The target is a phage tail assembly protein from Betaproteobacteria: MQEMIKLSTAIKLNDVLVNQLQLREPTVGDQLDVQVLGKSDAEREQLMFARLCDCAPNDLRQLTLRDYKKLQDAYFRLLSDDREP

The starting antibody Fv, with heavy (HC) and light (LC) chains each numbered sequentially, is: VH: EVQLQESGPSLVKPSQTLSLTCSVTGDSVTSRLHSWIRKFPGNKLEYMGYIHRNGFFLYHPSLKSRISITRDTSKNQHYLQLSSVTTEDTATYYCANGLAYYWGEGTLVTVSA VL: DIVLTQSPATLSVTPGDSVSLSCRASQSISRTLHWYQQKSHESPRLLIKYATTLESGIPSRFSGSGSGTDFTLSINSVETEDFGMYFCQQLSFSLITFGGGTKLEIK

Computed backbone of the complex, before any changes:
């Protein structure tokens, strides 16, 4: 399950300007990896979002706070959005 | 329609482990995110944590050393275990579907010396 | 930690009045803020999700607004069945918290 995030301000990934990011649903493996790698909750969040967007953690430093909040919202939509039974 | 029902003891002694079961109908435990929330005397709510359909989980930092949330997909149940309880753990305990979208009826648990 | 402060603690109104309930976050948050109603002897029910999205089955007299630190639940023309407790909830990566609640009571 994935969600597309439109960016208000484009960022550069691998020398290409992009105006959108694709977030995938987090897995237990993602959780375990960021728990080991991150030293604070803020760092773990950044590491998680970078994994879900398939980019480097430093790439996310380019985001405006406005666009970063869109990732925070999408994260919870992906966590909470289950299929109807 | 999703329905949730908490079950377990209404009275627990200090230092024991509180164990509660949430039985879910109308949805699968593995297909949805399931939560535990408690309401203290004085109407204060505390989100205790959740377990996701894939096993992903989050616990409240103040409970992290004492809490376990687990599931049994064959029974459509999820469970709360809270160890080393004190009288401060006296509360009404709710299980919920999603991050708190649909709530069970709640069960009062009293911890008394 | 993110603290949610709800005000007023108690709001006394007459049916037909329009009211606004405040939820203020201790720091700027995303729109992952939900509103719940809890009537006496009932379980909480979701009213508004993601600050502004009305949950299915909730009367249109309820609406949510706000962003950043200031969020508002509005009830246009309070009905007698609306009296009870109202809670806001924020969700962040590491912590999910509730506000202290606002009691809506008959004047």
């Amino acid at each position: 399950m994935q969600e597309m995030i439109k960016l208000s301000t484009a960022i550069k990934l691998n020398d290409v300007l992009v105006n959108q990011l694709q977030l995938r649903e987090p897995t237990v493996g993602d959780q375990l990896d960021v728990q080991v790698l991150g030293k604070s909750d803020a760092e773990r969040e950044q590491l998680m979002f970078a994994r879900l967007c398939d980019c480097a953690p430093n790439d996310l430093r380019q985001l405006t706070l406005r666009d970063y909040k869109k990732l925070q919202d999408a994260y919870f939509r992906l966590l909470s959005d289950d299929r109807e039974p | 329609e999703v329905q949730l029902q908490e079950s377990g003891p209404s009275l627990v002694k200090p230092s024991q482990t509180l164990s509660l079961t949430c039985s879910v109908t109308g949805d699968s435990v593995t297909s949805r995110l399931h939560s535990w929330i408690r309401k203290f005397p004085g109407n204060k709510l505390e989100y205790m944590g959740y377990i996701h359909r894939n096993g992903f989980f989050l616990y409240h930092p103040s409970l992290k050393s004492r809490i376990s949330i687990t599931r049994d997909t064959s029974k459509n149940q999820h469970y709360l275990q809270l160890s080393s309880v004190t009288t401060e753990d006296t509360a009404t305990y709710y299980c919920a579907n999603g991050l708190a979208y649909y709530w069970g009826e709640g069960t009062l648990v009293t911890v008394s010396a | 930690d993110i603290v949610l402060t709800q005000s007023p603690a108690t709001l006394s109104v007459t049916p037909g009045d329009s009211v606004s309930l405040s939820c203020r976050a201790s720091q700027s948050i995303s729109r992952t803020l939900h509103w719940y109603q809890q009537k006496s002897h009932e379980s909480p029910r979701l009213l508004i999700k993601y600050a502004t999205t009305l949950e299915s089955g909730i009367p249109s007299r309820f609406s949510g607004s706000g962003s950043g630190t200031d969020f508002t639940l509005s009830i246009n023309s309070v009905e007698t069945e609306d009296f009870g407790m109202y809670f806001c909830q924020q969700l962040s990566f590491s912590l999910i918290t509730f506000g202290g609640g606002t009691k809506l009571e008959i004047k």

All structures and outcomes here are computed predictions, and none has been confirmed by experiment.

What does HC L33P + R53H do to the starting design, our initial reference, where HC L33 rests against target L79 and HC R53 has no regular partner? The design is predicted to bind far worse, and no reliable complex emerges. Proline may distort its loop, although either mutation could be responsible.

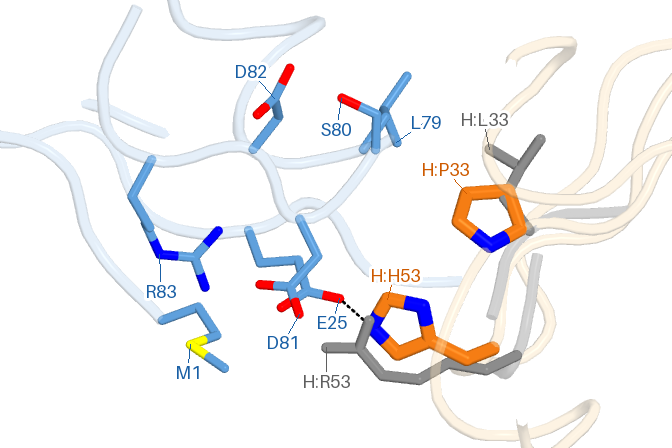
HC L33P + R53H near target E25, L79 and D81, with old side chains gray, new ones orange and target residues blue. Each close-up shows one of several predicted models, with close polar atoms joined by dashes; the discussion ignores those that don't recur across predictions.

How does LC S30L + T32Y fare? Both original residues hydrogen-bond to target D73, with LC S30 also touching K69 and Q72, and LC T32 touching F76. Predicted binding is far worse, with no dependable placement. Losing the serine hydroxyl while adding bulk may disrupt the fit around target D73.

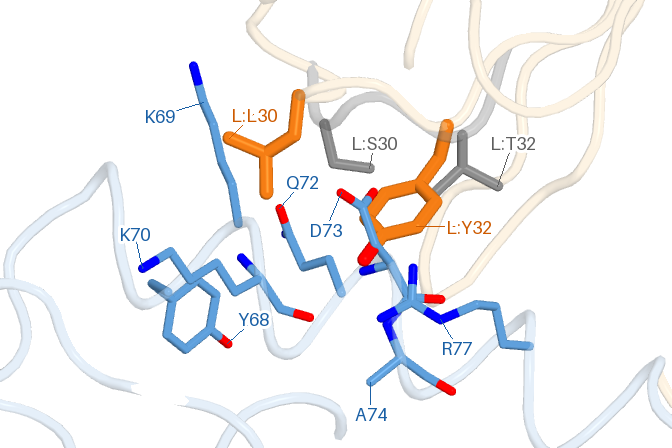
LC S30L + T32Y overlaid on the reference pose, near target K69, Q72 and D73.

What follows from HC D27N + LC F93G? HC D27 makes no lasting contact, while LC F93 nestles among target R44, E45, M48 and Y75. This design is predicted to bind far worse. Its position is uncertain, and removal of the well-packed ring is the likelier cause.

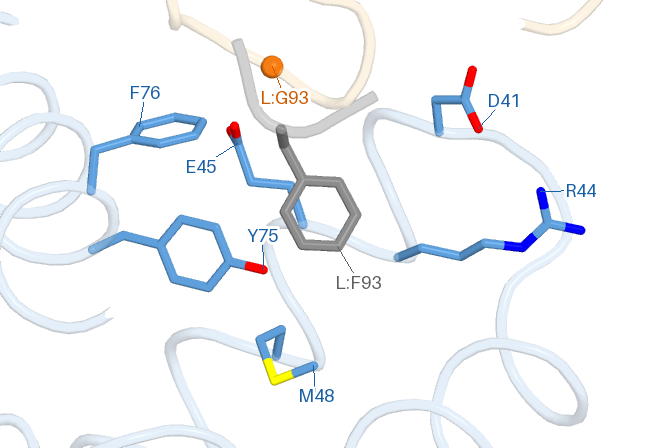
LC F93G overlaid on the reference pose, near target R44, E45, M48 and Y75.

What about HC L33F + F57T, where the leucine touches target L79 and the phenylalanine's backbone hydrogen-bonds to target Q31? The pair is predicted to bind far worse and yields no trustworthy complex. A ring may crowd HC position 33, or the beta-branched threonine may shift the backbone.

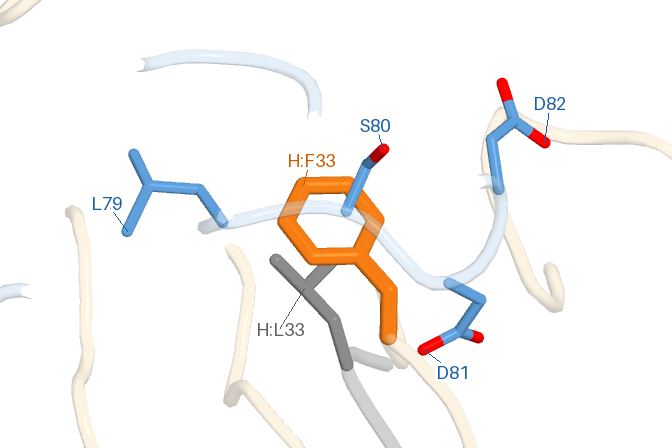
HC L33F near target L79, S80 and D81.

How does HC R32S + LC T32N compare? HC R32 has no consistent contact, while LC T32 touches target F76 and bonds through its backbone to target D73. Modelled binding is far worse. Without a reliable structure, contacts cannot explain the loss.

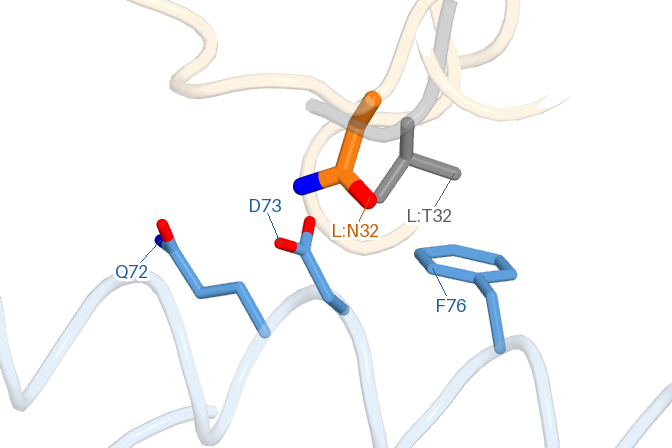
LC T32N overlaid on the reference pose, near target D73 and F76.

What happens with HC F56V + F57Y? HC F56 lies against target Q31, M48 and L79, and HC F57 makes the backbone bond to Q31. The design is predicted to bind better and becomes the reference. HC V56 now meets target T27 and V28, while HC Y57 keeps the bond and also packs against Q31. HC R32 gains a backbone bond to target D81, and LC S94 loses its hydrogen bond to target D41. The smaller valine may let the loop settle differently, though neither mutation is tested alone.

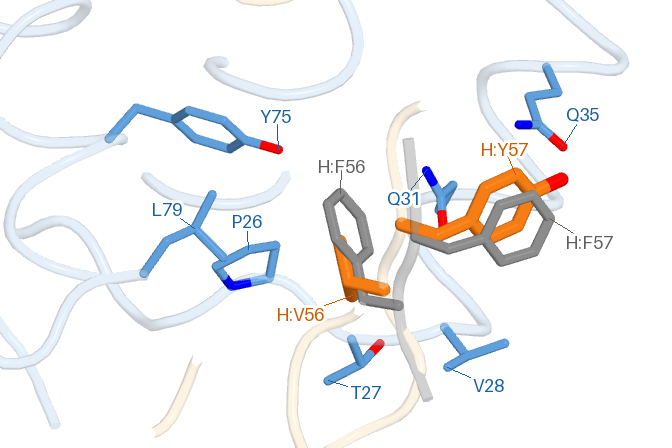
HC F56V + F57Y near target T27, V28 and Q31.

Where does HC G55F + L99W lead, given that the glycine grazes target V28 and Q31 and the leucine rests on target S80? It is predicted to bind far worse, with no convincing arrangement. Either new ring could be too large, or the loop may need glycine's flexibility.

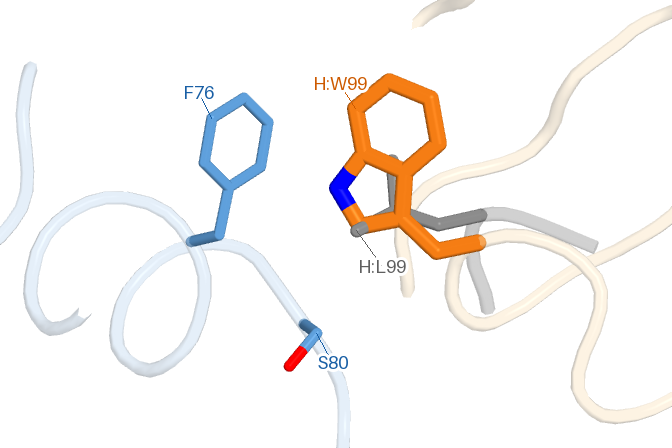
HC L99W overlaid on the reference pose, near target F76 and S80.

What is the effect of HC N54S + LC L95S? HC N54 hydrogen-bonds to the backbone of target P26, and LC L95 has no regular partner. Predicted binding is better, so both mutations join the reference. HC S54 only brushes target P26 and V28, LC S95 remains unengaged, and HC R32 loses its backbone bond to target D81. These contacts do not explain the gain.

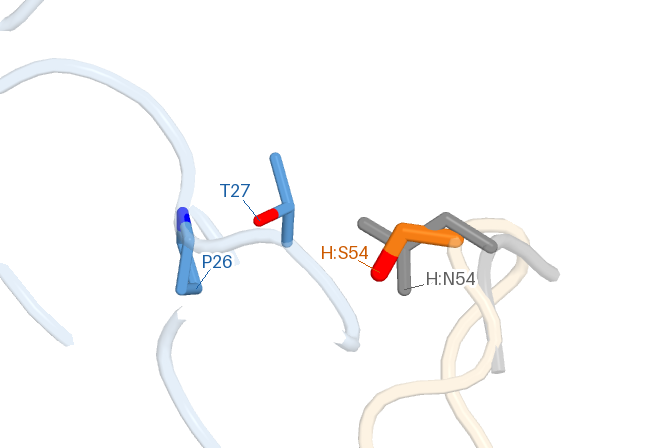
HC N54S near target P26 and T27.

How does HC R32N + LC I29E turn out? HC R32 currently forms salt bridges with target E25 and D81, while LC I29 just reaches target K69. The design is predicted to bind worse. HC N32 keeps only faint contacts and LC E29 has no steady ones. Despite gains elsewhere, LC S28, S30 and R31 lose their hydrogen bonds at target K69 and D73. Removing a positive charge beside acidic residues probably contributes.

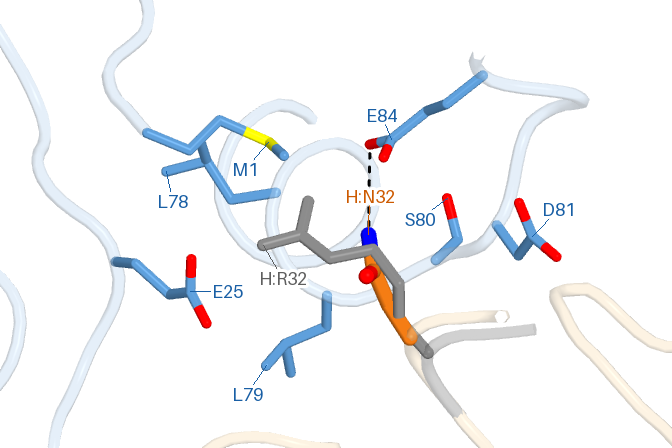
HC R32N near target E25, S80 and D81.

What comes of HC Y101D + LC Y50V? Both tyrosines touch and hydrogen-bond to target D82, and LC Y50 also lies against target R77. Binding is predicted to be worse. Neither replacement holds a contact, although HC R32 and H52 gain some. The shorter side chains probably cannot reach, and aspartate may be repelled by target D82.

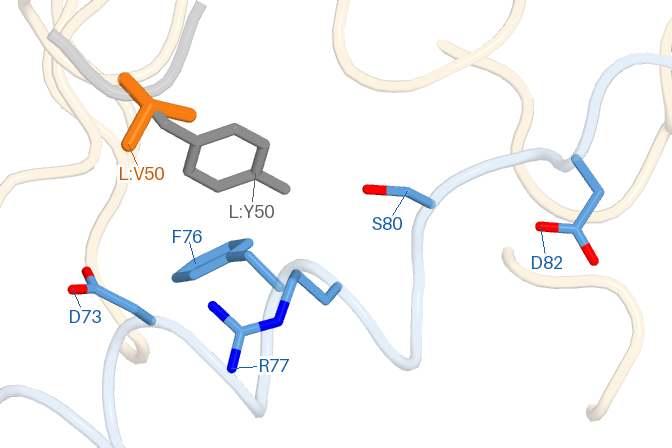
LC Y50V near target R77 and D82.

What does HC S31K + L99F do, when the serine has no stable contact and the leucine now touches target F76? This design is predicted to bind better and takes over as the reference. HC F99 spreads across target F76, L79 and S80, while HC K31 skims target D81. Broader packing is a plausible reason, perhaps helped by charge attraction.

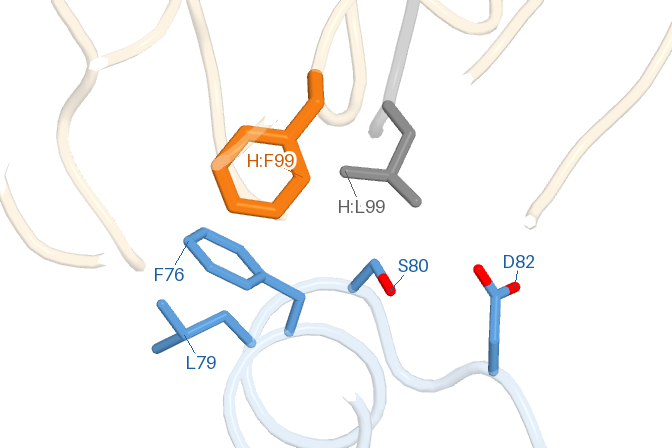
HC L99F near target F76, L79 and S80.

How about LC S30N + T32L? LC S30 touches target K69 and bonds to D73, while LC T32 touches target F76 and bonds to D73 through backbone and side chain. Predicted binding is about the same, and the reference stays. LC N30 keeps serine's contacts and adds a bond to target Q72, while LC L32 retains only the F76 packing. LC S28 and R31 lose their hydrogen bonds, and LC Y50 leaves target R77. The new bond may partly offset these losses, and the threonine hydroxyl appears dispensable here.

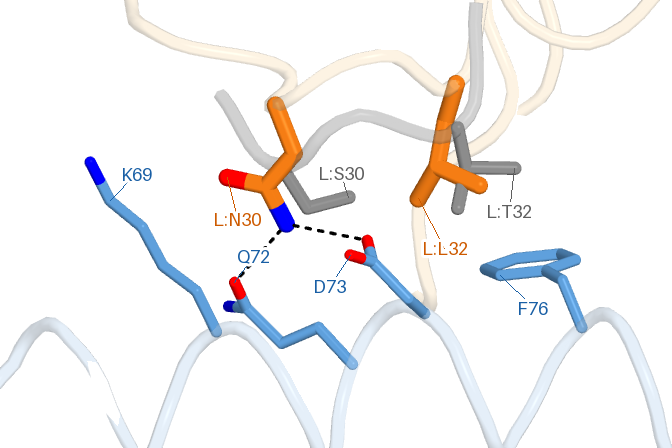
LC S30N + T32L near target K69, Q72, D73 and F76.

What results from HC Y50W + LC F93Y? HC Y50 lightly contacts target Y75 and L79, and LC F93 sits among target R44, E45, M48 and Y75. The pair is predicted to bind far worse and cannot be placed with confidence. There may be no room for the added hydroxyl, the larger tryptophan or both.

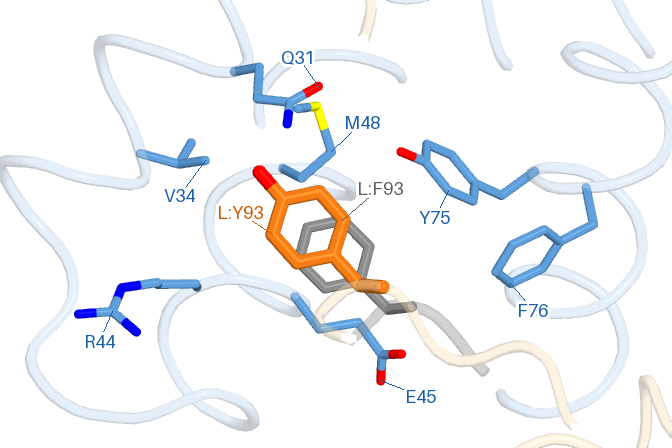
LC F93Y near target R44, E45, M48 and Y75.

How does LC T32S + S92Y perform, given that the threonine engages target D73 and F76 and the serine only grazes F76? Expected binding is far worse, with the complex unresolved. Since serine keeps a hydroxyl at LC position 32, crowding by the new tyrosine seems the likelier cause.

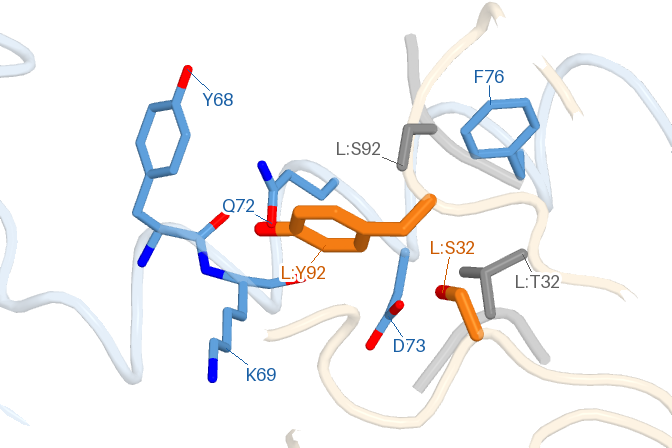
LC T32S + S92Y overlaid on the reference pose, near target D73 and F76.

What changes with HC Y57V + LC F93R? HC Y57 packs against and bonds to target Q31, while LC F93 occupies the patch around target M48 and Y75. The design is predicted to bind far worse, leaving no credible complex. Arginine may be poorly suited to this partly hydrophobic site beside target R44, and valine may weaken the contact with Q31.

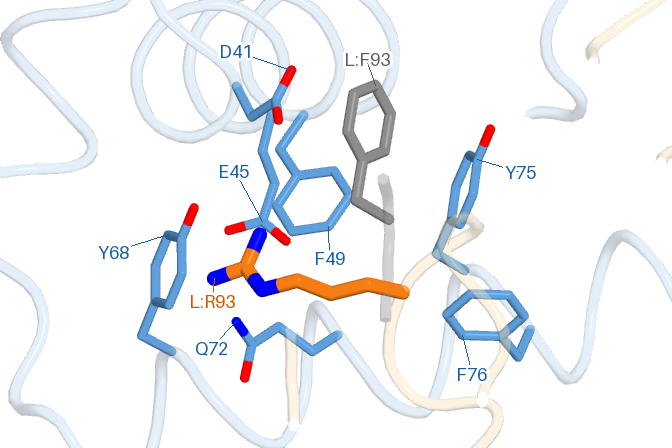
LC F93R overlaid on the reference pose, near target D41, E45 and Y75.

What about LC T53K + L91S, where the threonine has no regular partner and the leucine leans on target F76? Computed binding is far worse, and the placement is unreliable. Trading a hydrophobic contact for a small polar side chain may be the main cost.

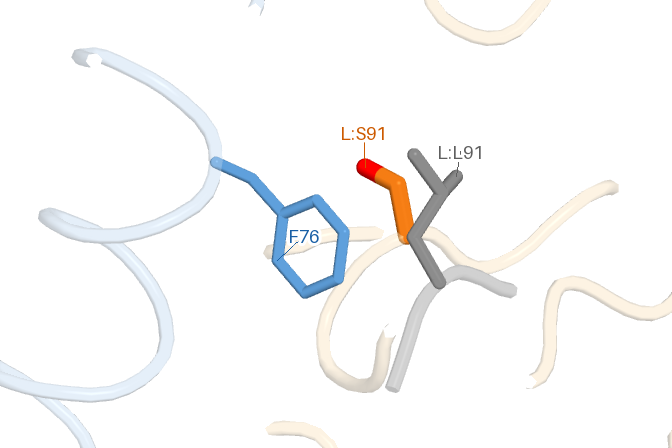
LC L91S overlaid on the reference pose, near target F76.

How does HC Y101Q + LC Y50L compare? Both tyrosines hydrogen-bond to target D82 and contact S80, and LC Y50 also rests on target R77. The design is predicted to bind worse. Neither new residue keeps a steady contact, LC K49 loses its salt bridge to target D82, and LC T32 trades its bonds to target D73 for packing. As with aspartate and valine, the replacements seem to lack tyrosine's combination of ring, reach and hydroxyl.

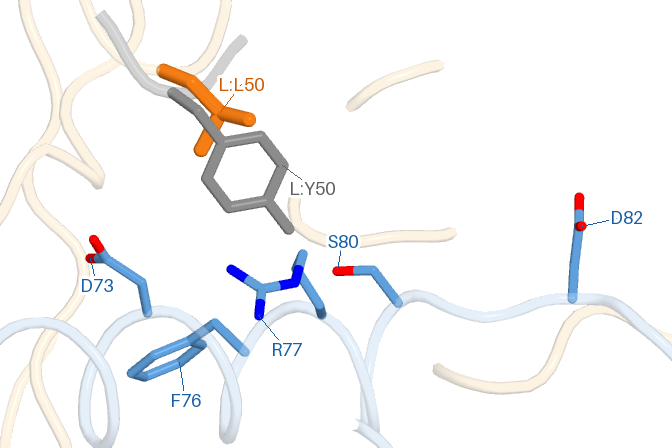
LC Y50L near target R77, S80 and D82.

The best design carries HC S31K + N54S + F56V + F57Y + L99F and LC L95S, and is predicted to bind far better than the start, with a confidently modelled interface: VH: EVQLQESGPSLVKPSQTLSLTCSVTGDSVTKRLHSWIRKFPGNKLEYMGYIHRSGVYLYHPSLKSRISITRDTSKNQHYLQLSSVTTEDTATYYCANGFAYYWGEGTLVTVSA VL: DIVLTQSPATLSVTPGDSVSLSCRASQSISRTLHWYQQKSHESPRLLIKYATTLESGIPSRFSGSGSGTDFTLSINSVETEDFGMYFCQQLSFSSITFGGGTKLEIK

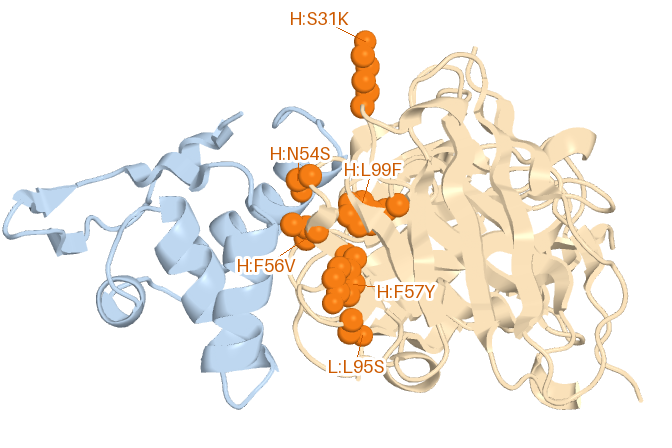
The final complex, with the target pale blue, the binder pale orange and mutated side chains as orange spheres.

The predictions favor closely fitted hydrophobic side chains on the target's helices: LC F93 against target M48 and Y75, LC L91 and HC F99 against target F76, and HC F99 joining HC H52 at target L79. They also favor compact HC V56 by target P26 and T27, paired with aromatic HC Y57 at target Q31.

Around this core, the favored design meets the target's acids with hydrogen-bond donors and positive charges. LC S30, R31 and T32 bond to target D73, LC S94 bonds to target D41, and HC R53 forms salt bridges with target E25 and D81. HC Y101, LC Y50 and LC K49 converge on target D82.

Because mutations come in pairs, blame for any single one is tentative. Still, the predictions argue against replacing LC F93 or HC L33, shrinking LC L91, removing both tyrosines beside target D82, or adding bulk through HC G55F, HC Y50W, HC L99W or LC S92Y.